Fitting a nanobody to the helix and strands of a DUF2442 protein

The surface this nanobody covers is made of a short helix, neighbouring strands and the loops around them, with small nonpolar side chains lying beside positively charged ones. It belongs to our target, a bacterial DUF2442 domain-containing protein.

The target sequence: MEKLGPRVCVRIVSPSSGFKVKVEFDNGSKKEIDLEPYLHGPVFEPIRDNPALFRAMKIEGGTIAWPNGADIDPDVLYYGLKPARMEHSESARL

The starting nanobody: EVQLVESGGGLVQPGGSLTLSCAASGFTISDYFMAWYRQAPGKKRELVAGIHDERNILYADSVKGRFTISRDNAKNSVYLQMNSLRAEDTAVYYCAAFELGEDVRPPSHYWGQGTLVTVSS

Structure prediction before any mutation:
Amino acid sequence: MEKLGPRVCVRIVSPSSGFKVKVEFDNGSKKEIDLEPYLHGPVFEPIRDNPALFRAMKIEGGTIAWPNGADIDPDVLYYGLKPARMEHSESARL
Amino acid sequence: EVQLVESGGGLVQPGGSLTLSCAASGFTISDYFMAWYRQAPGKKRELVAGIHDERNILYADSVKGRFTISRDNAKNSVYLQMNSLRAEDTAVYYCAAFELGEDVRPPSHYWGQGTLVTVSS
Repeated sequence: MEKLGPRVCVRIVSPSSGFKVKVEFDNGSKKEIDLEPYLHGPVFEPIRDNPALFRAMKIEGGTIAWPNGADIDPDVLYYGLKPARMEHSESARL
Repeated sequence: EVQLVESGGGLVQPGGSLTLSCAASGFTISDYFMAWYRQAPGKKRELVAGIHDERNILYADSVKGRFTISRDNAKNSVYLQMNSLRAEDTAVYYCAAFELGEDVRPPSHYWGQGTLVTVSS
């Protein structure tokens, strides 16, 4: 049985280019993550469509959140988990 | 000191109109995503409308076509024109500002004190 490691929280997020962000976690890890795969579904559509809304991200509940209430599970960000809709996607694996 | 001060709330009949204003001080709103939220008794605070510029405006589905958000950078203010008001629009309305761009860390946004809108016969 494979288990995820300890839960981590986002401490700093900095938009870079497109939908990419640089994230620093409270355990000191730093990652650049492309958020595009996670920005789908009704609550995320405005975020994809409005660059200023995307850039208005905040840290709430130990993770990245947006003014309209959308957020991303910090374990998804830290461990690189795929959204369920992408488990079999051929185009986004690289 | 950063402040957001809302005004323009009050009692209005169903079908009526109000204009809410939010004056910002201690920062310039041009680099911020400005928003109106509302909180009805017993409910969670919800986003009503948000604006950065003419191409970056959004509305909650429940207010589309009835509410219009706008900003005046010269007056450092944001407005919410509310038309065709319904009893369900009764809430405390809050102005919020979300800083854009740089390293985001708490505190990452600011809230006003709120202004009460009551829609009743």

All structures here, and every judgment of whether binding rises, falls or holds, are computed rather than measured. Residues are numbered sequentially along each chain, without an antibody numbering scheme. The binder reaches the target with its binding loops, CDR1, CDR2 and CDR3, and with some framework. Each round compares a variant with the parent sequence, meaning the best design so far.

Round 1 changes leucine 100 to valine in CDR3, where the leucine rests against Ala52, Arg55 and Ala56 of the target helix. Predicted binding worsens, and the parent sequence stays. The variant has no reliable pose, so valine's shorter reach is only a possible explanation.

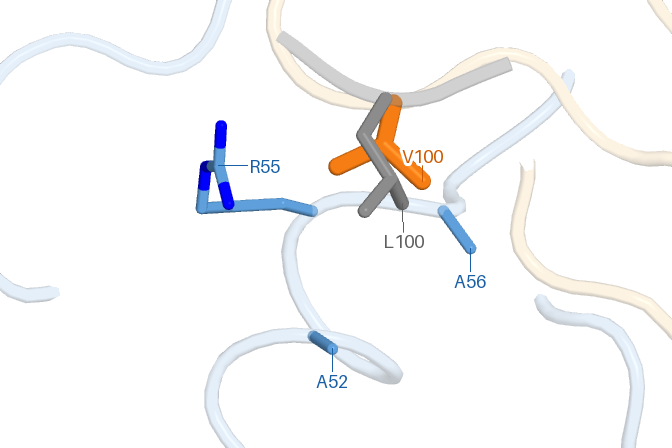
Leucine 100 to valine beside target Ala52, Arg55 and Ala56, with the old side chain gray, the new one orange and target residues blue. Only one of the repeated predictions is pictured each time, with dashes for its possible hydrogen bonds; the text follows the consensus of the predictions, so the two can differ.

Round 2 combines leucine 100 to valine with arginine 105 to glutamate and serine 108 to threonine, all in CDR3. The old residues touch the target's helix, Ile12 and Lys58, respectively. The set roughly matches the parent sequence in the prediction and is not kept. Val100 still meets target Ala52 and Arg55, while the other replacements make little contact. A new backbone hydrogen bond from binder Gly101 to target Arg55, and contact between binder Pro107 and target Pro15, may offset the losses.

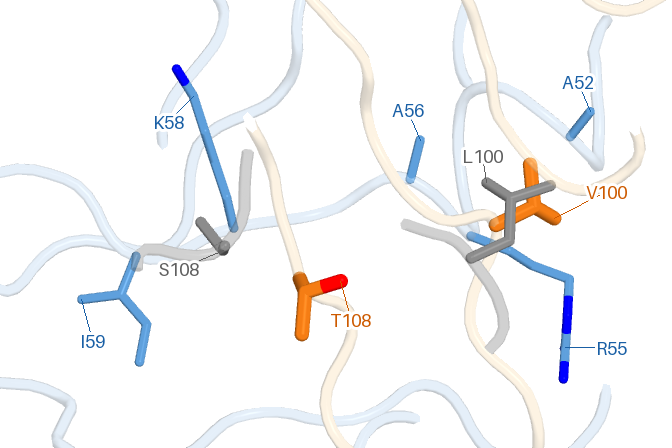
Leucine 100 to valine and serine 108 to threonine, with target Ala52, Arg55, Ala56 and Lys58.

Round 3 changes leucine 58 to phenylalanine in CDR2 and serine 108 to glycine. The leucine touches target Leu53 and the serine target Lys58. Affinity is expected to stay about level, and neither replacement is kept. Phe58 spreads across target Pro46, Asn50 and Leu53 while Gly108 loses contact, so gain and loss may cancel.

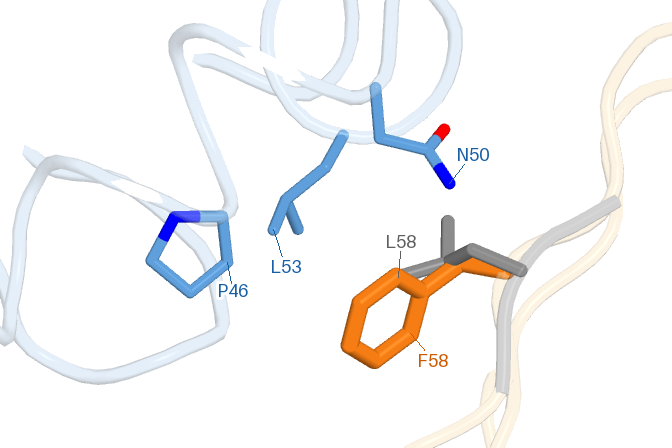
Leucine 58 to phenylalanine, with target Pro46, Asn50 and Leu53.

Round 4 changes phenylalanine 33 to serine in CDR1, plus glutamate 102 to threonine and arginine 105 to tryptophan in CDR3. Phe33 covers target Ala52, Leu53, Ala56 and Pro67, while the others lie along the strand carrying target Ile12. This is a probable large impairment, and the set is dropped. No dependable pose emerges, but a small polar serine would plausibly leave that nonpolar patch uncovered.

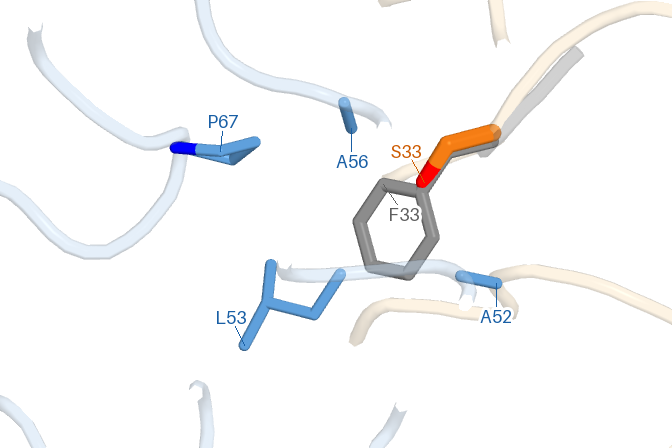
Phenylalanine 33 to serine, with target Ala52, Leu53, Ala56 and Pro67.

Round 5 changes phenylalanine 98 to leucine, glutamate 99 to isoleucine and leucine 100 to tryptophan in CDR3. Phe98 lies against target Ala56, Lys58 and Pro67, Glu99 grazes the helix, and Leu100 sits on it. On this prediction, binding would be much weaker, so the parent sequence stands. The new contacts are uncertain, though shrinking one packed side chain while enlarging another could spoil the fit.

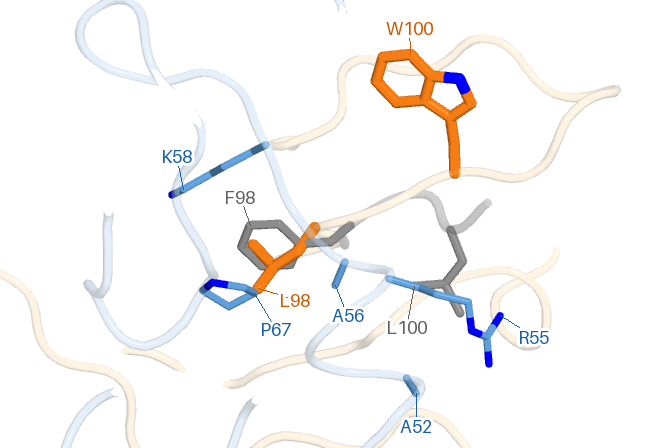
Phenylalanine 98 to leucine and leucine 100 to tryptophan, with target Arg55, Ala56, Lys58 and Pro67.

Round 6 changes proline 106 to glutamine and histidine 109 to arginine, CDR3 positions that touch target Ile59 and Lys58, respectively. The computed verdict is far worse binding, and both are discarded. The variant cannot be placed reliably. Losing proline may loosen the loop, and arginine may repel the target's lysine.

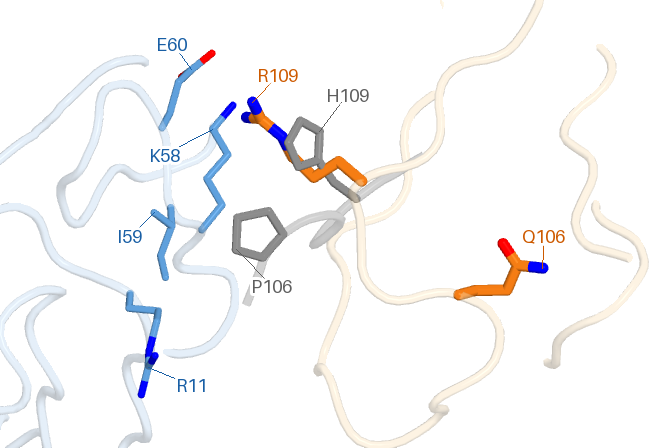
Proline 106 to glutamine and histidine 109 to arginine, with target Arg11, Lys58, Ile59 and Glu60.

Round 7 changes isoleucine 57 to leucine in CDR2, glutamate 99 to tyrosine and arginine 105 to aspartate. Ile57 only brushes target Asn50, Glu99 skims the helix, and Arg105 leans on target Ile12. The set is predicted to underperform the parent sequence and is left behind. Without a trustworthy pose, the contacts do not explain why.

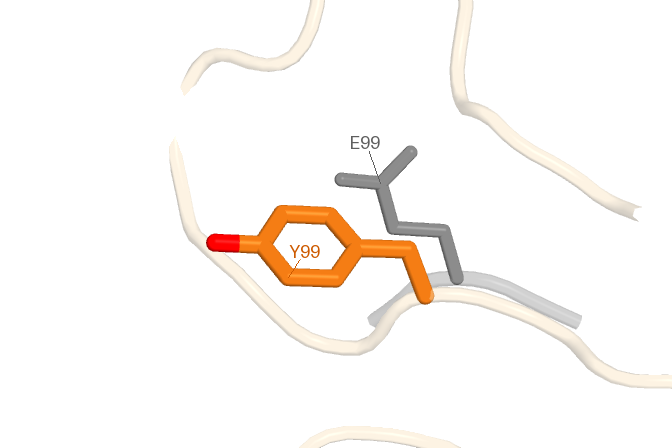
Glutamate 99 to tyrosine, with no target residue near enough to draw.

Round 8 changes phenylalanine 33 to tryptophan, phenylalanine 98 to tyrosine and arginine 105 to tyrosine. Both phenylalanines touch target Ala56 and Pro67, and the arginine touches target Ile12. These replacements are expected to lower affinity sharply, and none is kept. The pose is uncertain, but the patch may have little room for a larger ring or an added hydroxyl.

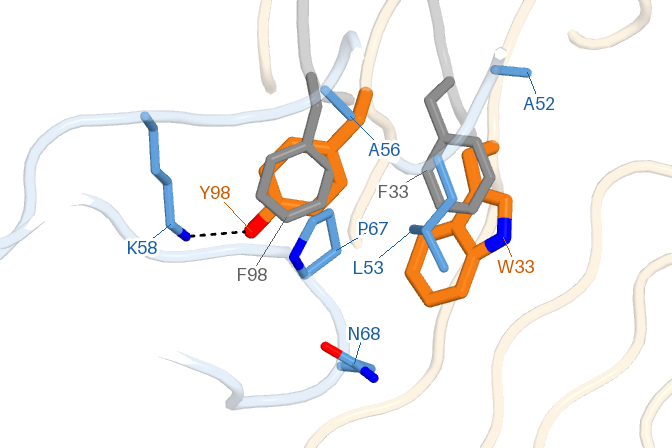
Phenylalanine 33 to tryptophan and phenylalanine 98 to tyrosine, with target Leu53, Ala56, Lys58 and Pro67.

Round 9 changes glutamate 99 to tyrosine, aspartate 103 to glutamate and valine 104 to isoleucine in CDR3. Glu99 hardly reaches the helix, and Asp103 hydrogen bonds to target Ser14. Val104 touches target Val13, Met57 and Lys58, and its backbone hydrogen bonds with that of Val13. The result is a probable improvement, and this becomes the parent sequence. Ile104 keeps the backbone bond and contacts target Val13, Pro15 and Met57, Glu103 lies against target Ile12, and Tyr99 stays peripheral. The backbones of binder Leu100 and Gly101 gain hydrogen bonds to target Arg55. The loop may sit better as a whole, though no single replacement can take the credit.

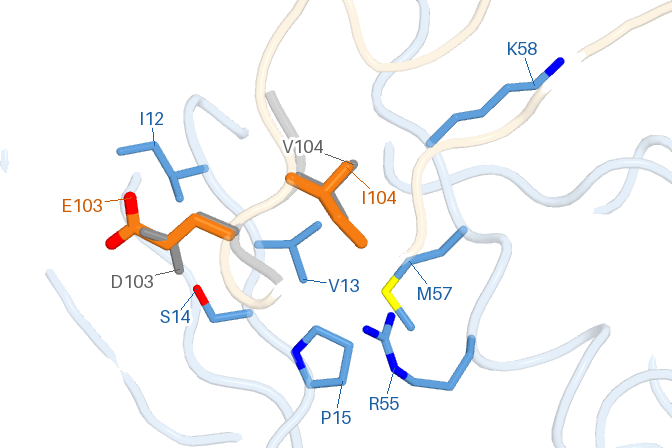
Aspartate 103 to glutamate and valine 104 to isoleucine, with target Ile12, Val13, Ser14, Pro15 and Met57.

Round 10 changes asparagine 56 to methionine in CDR2, plus glycine 101 to glutamine and proline 106 to isoleucine in CDR3. The old residues meet target Ala52, Arg55 and Ile59, respectively. Modelled binding is much weaker, and the set is dropped. No clear pose is found. Glycine permits unusual backbone angles and proline restricts them, so replacing both may reshape the loop.

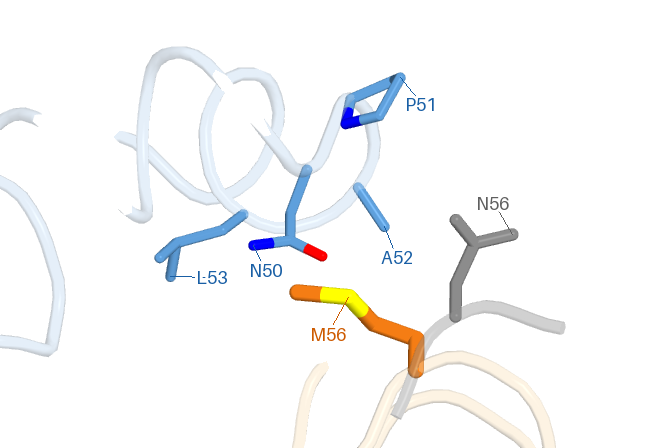
Asparagine 56 to methionine, with target Asn50, Pro51, Ala52 and Leu53.

Round 11 changes histidine 52 to alanine in CDR2. The histidine rests on the target's Ala52, which happens to share its number. Predicted binding improves, and the alanine joins the parent sequence. It scarcely reaches the target, so new contacts do not explain the gain. Removing a bulky polar ring may let its neighbours settle against the helix.

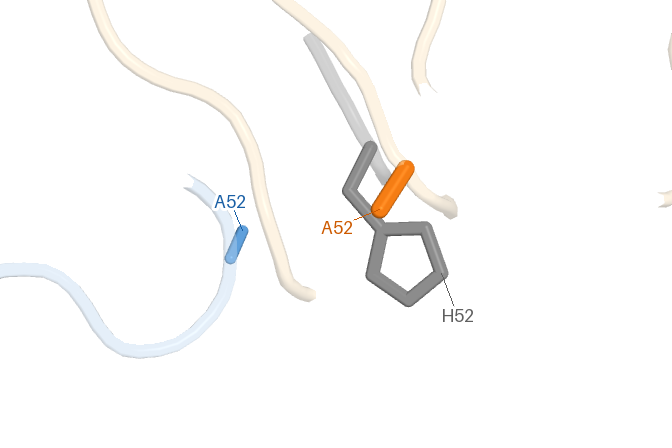
Binder histidine 52 to alanine, beside target Ala52.

Round 12 changes isoleucine 104 to aspartate. The isoleucine sits among target Val13, Pro15 and Met57, with its backbone bonded to Val13. The variant falls far behind the parent sequence in the prediction, so isoleucine stays. Its pose is unresolved, but putting a charge among nonpolar groups is likely to be costly.

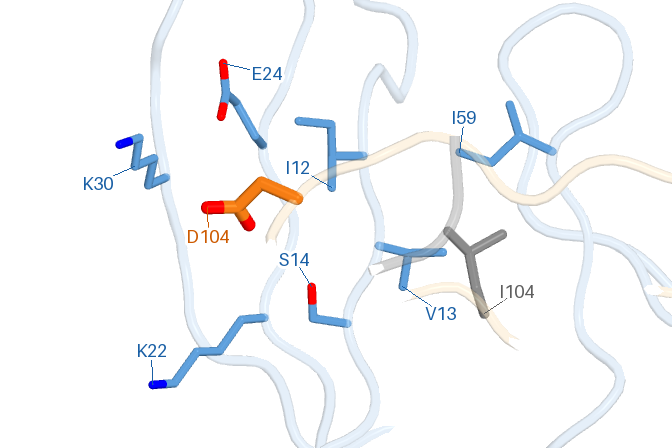
Isoleucine 104 to aspartate, with target Ile12, Val13, Ser14 and Ile59.

Round 13 changes asparagine 56 to glutamate and histidine 109 to glutamate. The old residues touch target Ala52 and Lys58, respectively. The pair is expected to raise affinity, and both are carried forward. Those contacts survive, and salt bridges now join Glu56 to target Arg55 and Glu109 to target Lys58. Pairing opposite charges probably outweighs the contacts lost at binder Ile104 and Ser108, although neither glutamate is tested alone.

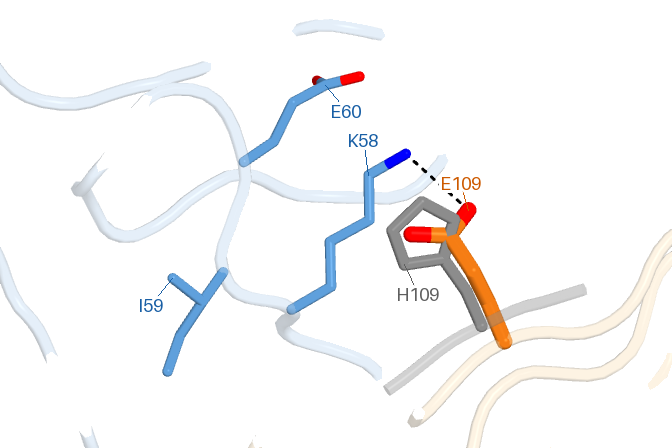
Histidine 109 to glutamate, with target Lys58, Ile59 and Glu60.

Round 14 changes isoleucine 104 to tryptophan, at a position now touching target Val13 and Met57. This is a probable severe impairment, and the parent sequence is retained. Trp104 only grazes target Ile12 and Ser14, the backbone bond is gone, and binder Glu103 and Arg105 come away from target Ile12. The ring seems too large to let the loop lie against the strand.

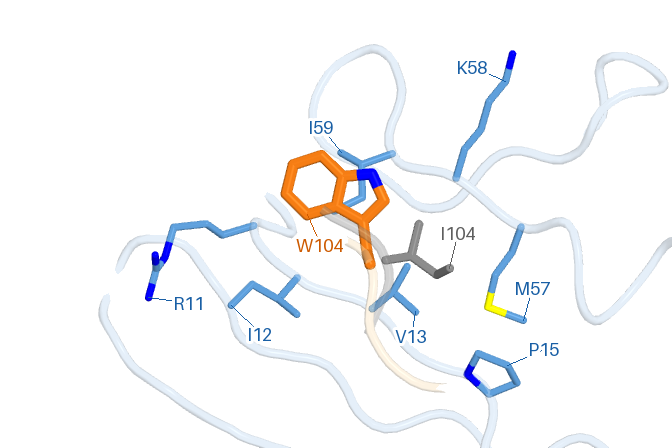
Isoleucine 104 to tryptophan, with target Ile12, Val13, Pro15 and Met57.

Round 15 changes phenylalanine 98 to proline and glutamate 102 to asparagine. Phe98 contacts target Lys58 and Pro67, and the Glu102 backbone hydrogen bonds to target Ser14. On this prediction, binding would be far weaker, and neither is kept. The placement is unreliable, but proline removes the aromatic ring and could distort the base of CDR3.

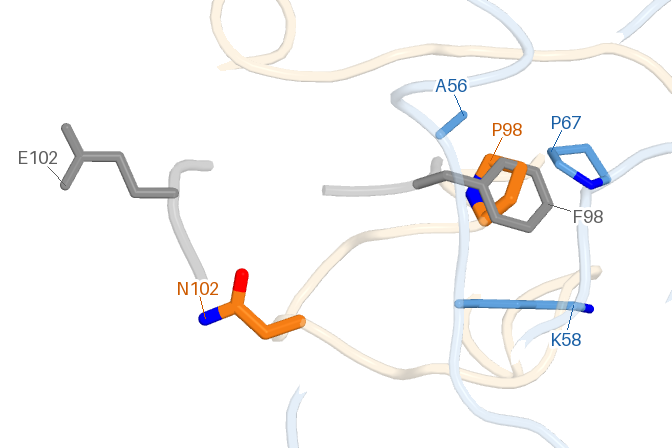
Phenylalanine 98 to proline and glutamate 102 to asparagine, with target Ala56, Lys58 and Pro67.

Round 16 changes phenylalanine 98 to glutamate and proline 106 to tryptophan. The phenylalanine lies on target Lys58 and Pro67, and the proline on target Ile59. Computed binding worsens greatly, and the parent sequence stays. There is no firm pose to inspect, but any attraction to the target's lysine seems too little to make up for lost packing or a changed loop shape.

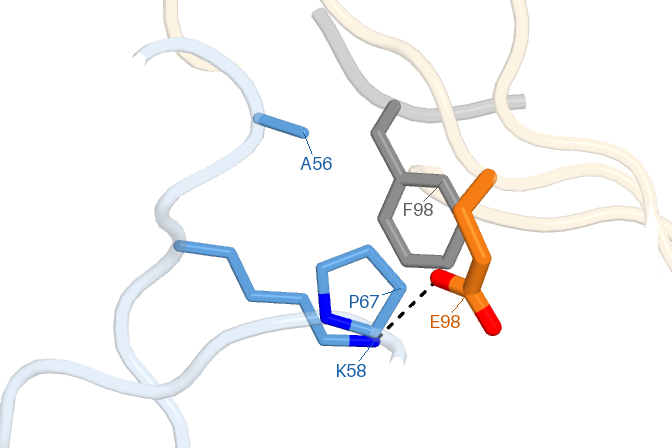
Phenylalanine 98 to glutamate, with target Ala56, Lys58 and Pro67.

The best design overall is the round 13 variant, which has a confidently modelled interface and is predicted to bind far better than the start. It carries Tyr99, Glu103 and Ile104 from round 9, Ala52 from round 11, and Glu56 and Glu109 from round 13.

Its sequence: EVQLVESGGGLVQPGGSLTLSCAASGFTISDYFMAWYRQAPGKKRELVAGIADEREILYADSVKGRFTISRDNAKNSVYLQMNSLRAEDTAVYYCAAFYLGEEIRPPSEYWGQGTLVTVSS

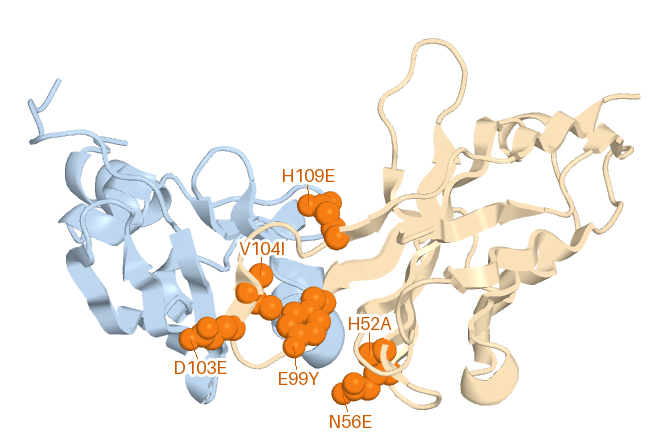
The whole final complex, with the target pale blue, the binder pale orange and side chains that differ from the start as orange spheres.

For this target, the predictions favor close nonpolar packing with acidic residues alongside. Binder Phe33, Leu58, Phe98 and Leu100 together cover the target's helix and Pro67, while framework Tyr37 hydrogen bonds to that proline's backbone. Along the strands, binder position 104 suits a medium, branched, nonpolar side chain such as isoleucine, with its backbone paired to target Val13, and Pro106 rests on target Ile59. Alanine is favored over histidine at binder position 52, as are glutamates at 56 and 109, facing target Arg55 and Lys58.

The clearest things to avoid are an acidic or very bulky side chain at binder position 104. The predictions also favor leaving the binder's Phe33, Phe98 and Pro106 alone, since every variant replacing one of them ranks far worse, though always in the company of other replacements.